The target is a DUF4352 domain-containing protein from Streptomyces kronopolitis.

Target sequence: MEPSETPAKTPLVAVGKSGTYTAEDSATHVKTKMQITLKDVRTVSPSEINTTSKPKGQFVVLTLTVKNIGNKDGGFHPYGLMKWEDTQTAEQDASTLEKTDVGQDIDATYRPGQNVTGDVVLDVPRMGGKVNFYDGLAAASLSFELPAD

Starting nanobody, numbered sequentially along the chain: QVKLEESGGGLVQAGGSLRLSCAASERLSDGYLVAWFRQAPGAEREFVAVIAWNSDDTYYADSVKGRFTISRDNAKVTVYLQMNNLKREDTAVYFCAVALNYRGFRKPEGYVYWGQGTQVTVSS

Predicted complex (target, then binder):
């Protein structure tokens, strides 16, 4: 009998829900617990986010609340660390440098108790599937569910 | 140590175009960003545009969207800023800069290597 040992699965965060992960500073190895709430997911055109860039697929905006729920400083730096997949498409980079020009910049270092709500702009082939967030180089720390159209 | 050399600045009439170049002295890492900042007399350095070294990912300040285009040539280790439809408020010293990671890419504090700057002057 194989023991019921399932590797810890990456939490999948649906709209309106929260997940936690441990952020680790790569230089100091200080760890702190972070919480992310997925407030909203929407598609946008380039003009809606005031950009002249064209997406490879389509722009999708995640509105996130990022909160440091630990007792040390922790960072959230999503560019290059967000990858999209669905059941029929292998994982691929979804990060962009785009911003929505509204809300606060969530790409930051957070003091204990600090939280910020802001947007991440992704480029994905289609709605649906999930976006894996890698805080580091190992397995995904959190995944965000994209609603199907 | 990466050294950056800007070129292509000069005097141009409003509505005109210039192309700035930023040549790096050695190869850049895949995770690096290359940006243009500008500084008018009496002002702080202002973010203009950024490109990721190993992708087509870009971002532009609102004041230049639709008029400026950042691009790169990896073989020449060079980043370009094509500036079209120039306005008097574009007059500044333009600086090329490199960041080693993606944190705070719109702020000068995120950049570790800087060029000496090239003057762009837009006349009426």

Nothing here is measured in a lab: every structure and every call on a mutation's effect is a computed prediction.

Consider Y to K at binder position 59, in CDR2. Relative to the starting design, predicted affinity is sharply lowered. Y59 lies against the target's L97, E98 and K99, while the lysine candidate has no reliable binding pose. Losing the ring and placing a positive charge near target K99 could both hurt. The start remains the working design.

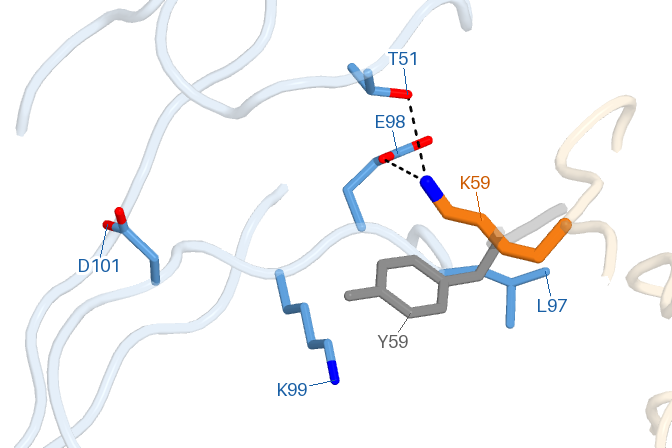
Y to K at position 59, with the old side chain gray, the new one orange and target residues, including L97, E98 and K99, blue. Only one of the repeated predictions is pictured each time, with dashes for its possible hydrogen bonds; the description keeps to bonds found in a majority of the models.

If the binder is mutated from F to I at position 105, in CDR3, it is predicted to bind more strongly. Both residues touch target L97, but isoleucine adds a backbone hydrogen bond to target D107. Its neighbours gain too: G104 bonds to target D107, R106 bonds to the target's L97 backbone, and R103 forms a salt bridge with target D25. The smaller side chain may let the loop settle better. I105 is kept.

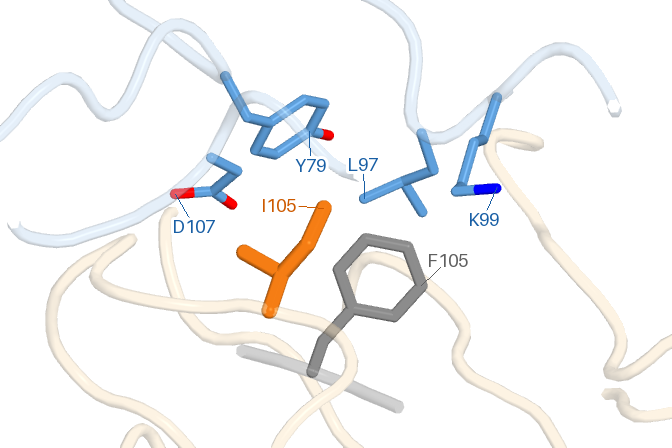
F to I at position 105, beside target Y79, L97, K99 and D107.

With G to L at position 104, the candidate is predicted to outperform the working design. Leucine preserves the backbone bond to target D107 and adds packing against target H77 and A108, which glycine has no side chain to supply. Binder R106 also gains a hydrogen bond to target Y79, although binder D57 loses its own and the R103 salt bridge goes. L104 is carried forward.

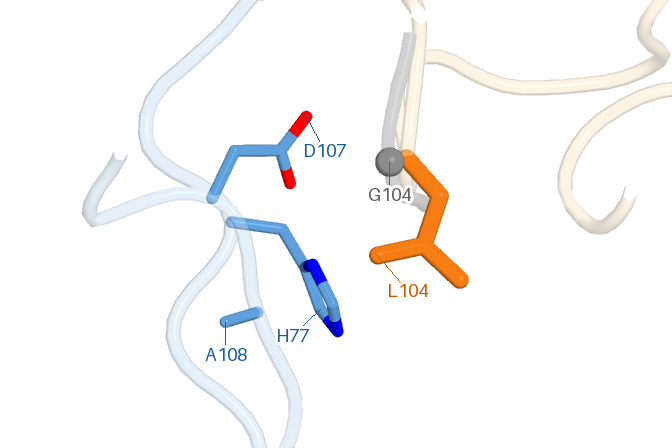
G to L at position 104, with target H77, D107 and A108.

Against the target, the candidate with R to P at position 103 and I to L at position 105 is predicted to perform far worse than the working design. Beforehand, R103 rests on target H77, and I105 on target Y79 and L97; afterwards, the binder cannot be placed with confidence. Proline may distort CDR3, but the two effects can't be separated. Neither mutation is kept.

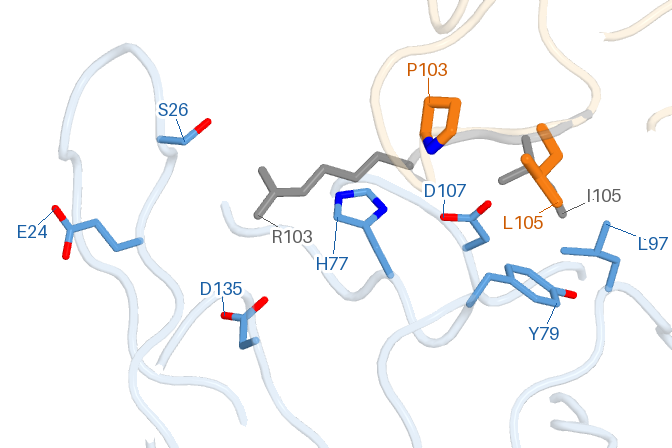
R to P at position 103 and I to L at position 105, near target H77, Y79, L97 and D107.

Consider R to Y at position 103 alone. Predicted affinity falls far below that of the working design, and no dependable pose emerges. An aromatic ring might seem a reasonable partner for target H77, but arginine's charge or flexible reach apparently matters here, with target D107 and D135 nearby. R103 stays.

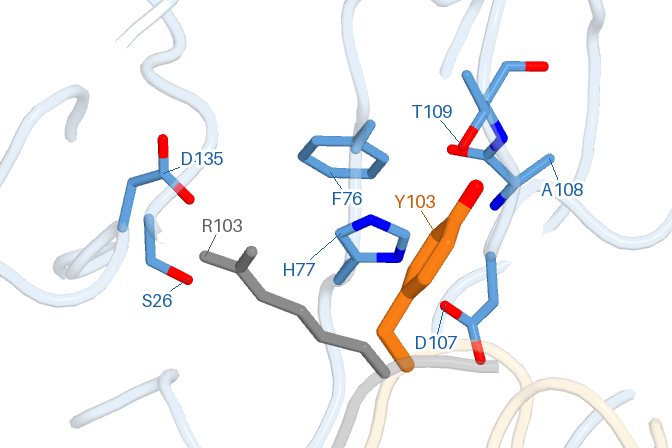
R to Y at position 103, among target H77, D107, A108 and D135.

If the binder takes Y to F at position 59, it is expected to bind about as strongly as before. Phenylalanine covers the same target residues, L97, E98 and K99, suggesting that the ring does the work and the hydroxyl adds little. The working design keeps Y59.

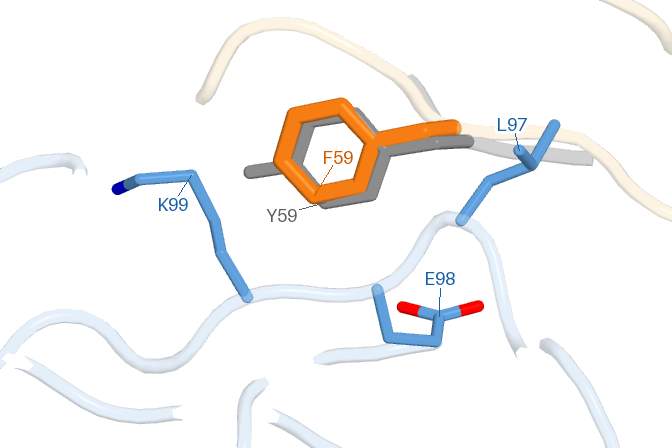
Y to F at position 59, with target L97, E98 and K99.

With Y to L at position 59 and I to F at position 105, the candidate underperforms the working design in the prediction. L59 retains target K99 but loses L97 and E98. F105 still meets target Y79 and L97, without the backbone bond to D107. New contacts, including a salt bridge from binder D62 to target K99, apparently don't compensate. Both mutations may contribute, and both are dropped.

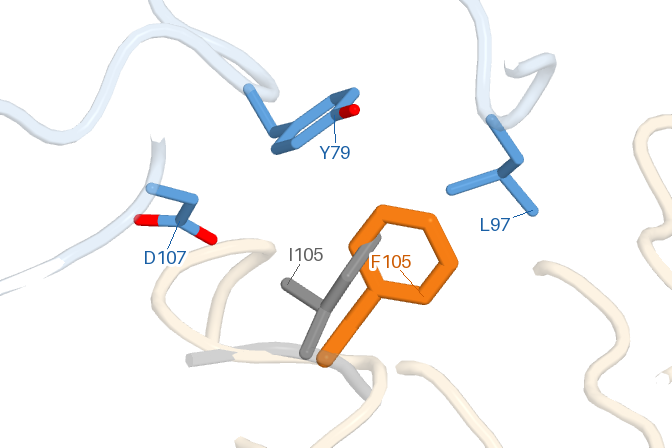
I to F at position 105, beside target Y79, L97 and D107.

Against the target, the form with K to H at position 107 is predicted to do far worse than the working design. This CDR3 lysine only grazes target D107, and histidine makes no consistent contact. Yet the pose moves, and binder L104 comes away from target H77 and A108. The lysine's own contacts don't explain so large a loss, though its charge might help near this acidic surface. K107 is retained.

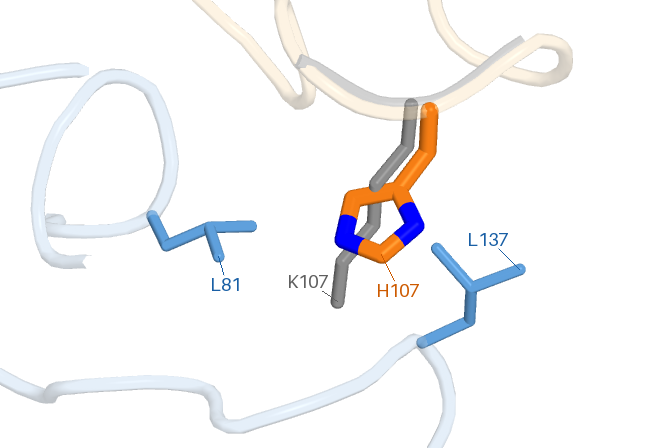
K to H at position 107, with target L81 and L137.

Consider Y to K at position 59 together with R to H at position 103. Modelled affinity is greatly lowered relative to the working design, with no trustworthy pose. The pair removes both the ring lying on target L97, E98 and K99 and the arginine on target H77. K59 is already damaging in the starting design, so histidine's share is unknown. Neither is adopted.

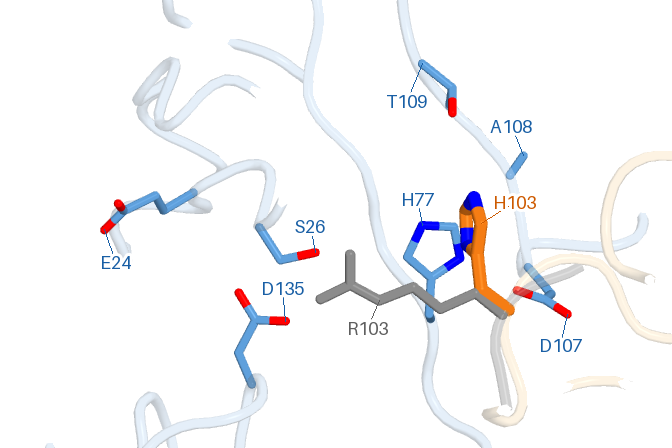
R to H at position 103, near target H77, D107 and D135.

If CDR3 is mutated from N to R at position 101 and L to G at position 104, the binder is predicted to bind less strongly. N101 has no regular partner, whereas R101 hydrogen bonds to target S26. Glycine keeps the backbone bond to target D107 but gives up the packing on H77 and A108. That loss plausibly outweighs the new bond, though R101 is never tested alone. The working design is unchanged.

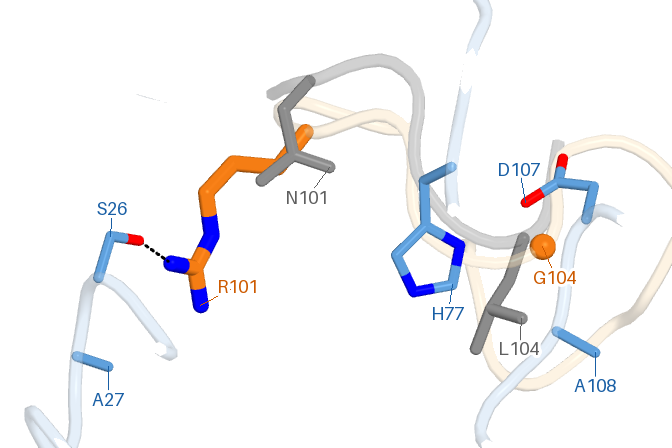
N to R at position 101 and L to G at position 104, with target S26, H77, D107 and A108.

With R to L at position 103, the candidate is computed to fall far short of the working design. Arginine's contact with target H77 gives way to a complex with no convincing pose. As with tyrosine, uncharged bulk seems a poor substitute, so R103 remains.

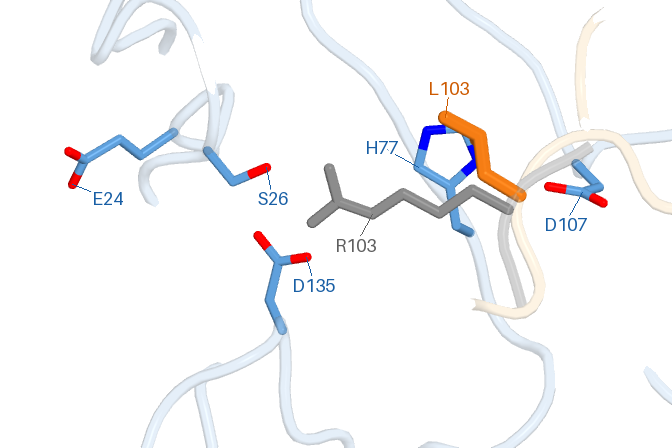
R to L at position 103, among target E24, H77, D107 and D135.

Against the target, the form with L to V at position 33, in CDR1, is predicted to perform worse than the working design. Leucine reaches target L97, while valine makes no lasting contact. It is also hydrophobic, but probably too short. L33 stays.

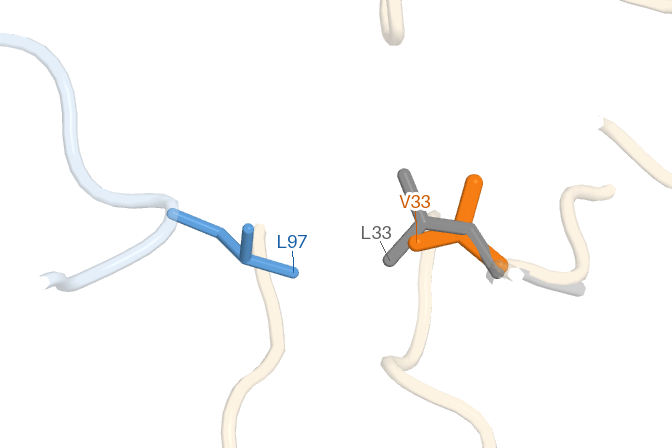
L to V at position 33, with target L97.

Consider T to K at position 58, in CDR2. Relative to the working design, predicted affinity is essentially neither raised nor lowered. Either residue merely brushes target S53, L97 and E98, which may be why the extra length and charge are tolerated. T58 is retained.

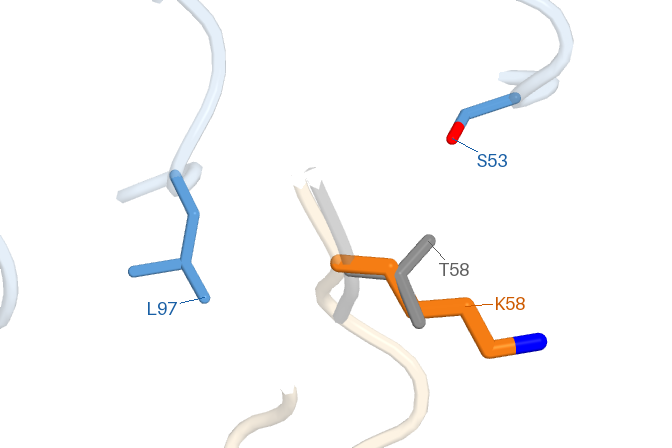
T to K at position 58, beside target S53 and L97.

If the binder takes L to A at position 104, it is expected to bind less strongly. Alanine only skims target H77 and D107, losing leucine's packing and backbone bond. Binder I105 also loses its packing on target Y79, and binder R106 its hydrogen bond there. Leucine's bulk seems to help seat the surrounding loop, and it is kept.

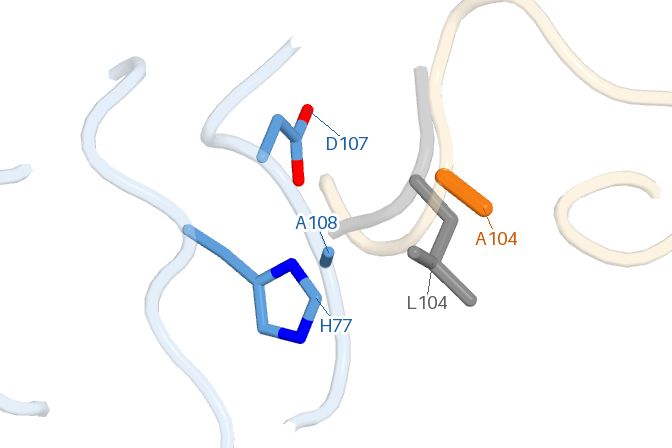
L to A at position 104, with target H77, D107 and A108.

With G to N at position 31 and D to N at position 57, the candidate is predicted to outperform the working design. Position 31, in CDR1, has no stable target contact either way. In CDR2, D57 sits near the like charge of target D93. Neutral N57 removes that repulsion, stays against target L97 and hydrogen bonds to the target's S95 backbone. The contacts point to position 57, but neither mutation is isolated. Both are carried forward.

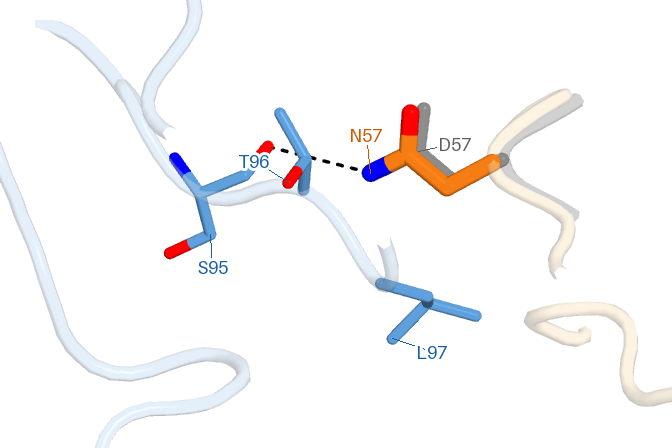
D to N at position 57, beside target S95, T96 and L97.

The best design overall carries N31, N57, L104 and I105. It has a confidently modelled interface and is predicted to bind far better than the start.

Final sequence: QVKLEESGGGLVQAGGSLRLSCAASERLSDNYLVAWFRQAPGAEREFVAVIAWNSDNTYYADSVKGRFTISRDNAKVTVYLQMNNLKREDTAVYFCAVALNYRLIRKPEGYVYWGQGTQVTVSS

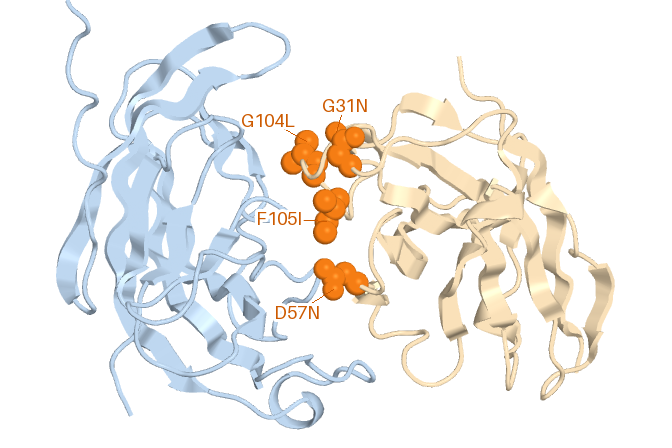
The whole final complex, with the target pale blue, the binder pale orange and the side chains that differ from the start as orange spheres.

The predictions favor a binder that surrounds target L97, here using L33, V50, N57, Y59, Y102 and I105. Position 33 benefits from leucine's reach, and position 59 from an aromatic ring, either Y or F. A neutral hydrogen bonding residue appears to suit position 57, although it is only tested alongside N31.

In CDR3, they favor arginine at 103, which meets target H77 and, in the final model, forms a salt bridge with target D135. Leucine at 104 covers target H77 and A108, isoleucine at 105 fits against target Y79 and L97, and both make backbone bonds to target D107. Binder R106, never varied, engages target Y79 and D105.

The changes predicted to weaken binding, and so best avoided, are lysine at 59, a shorter side chain at 33 or 104, phenylalanine at 105, histidine at 107, and trading R103 for an uncharged residue.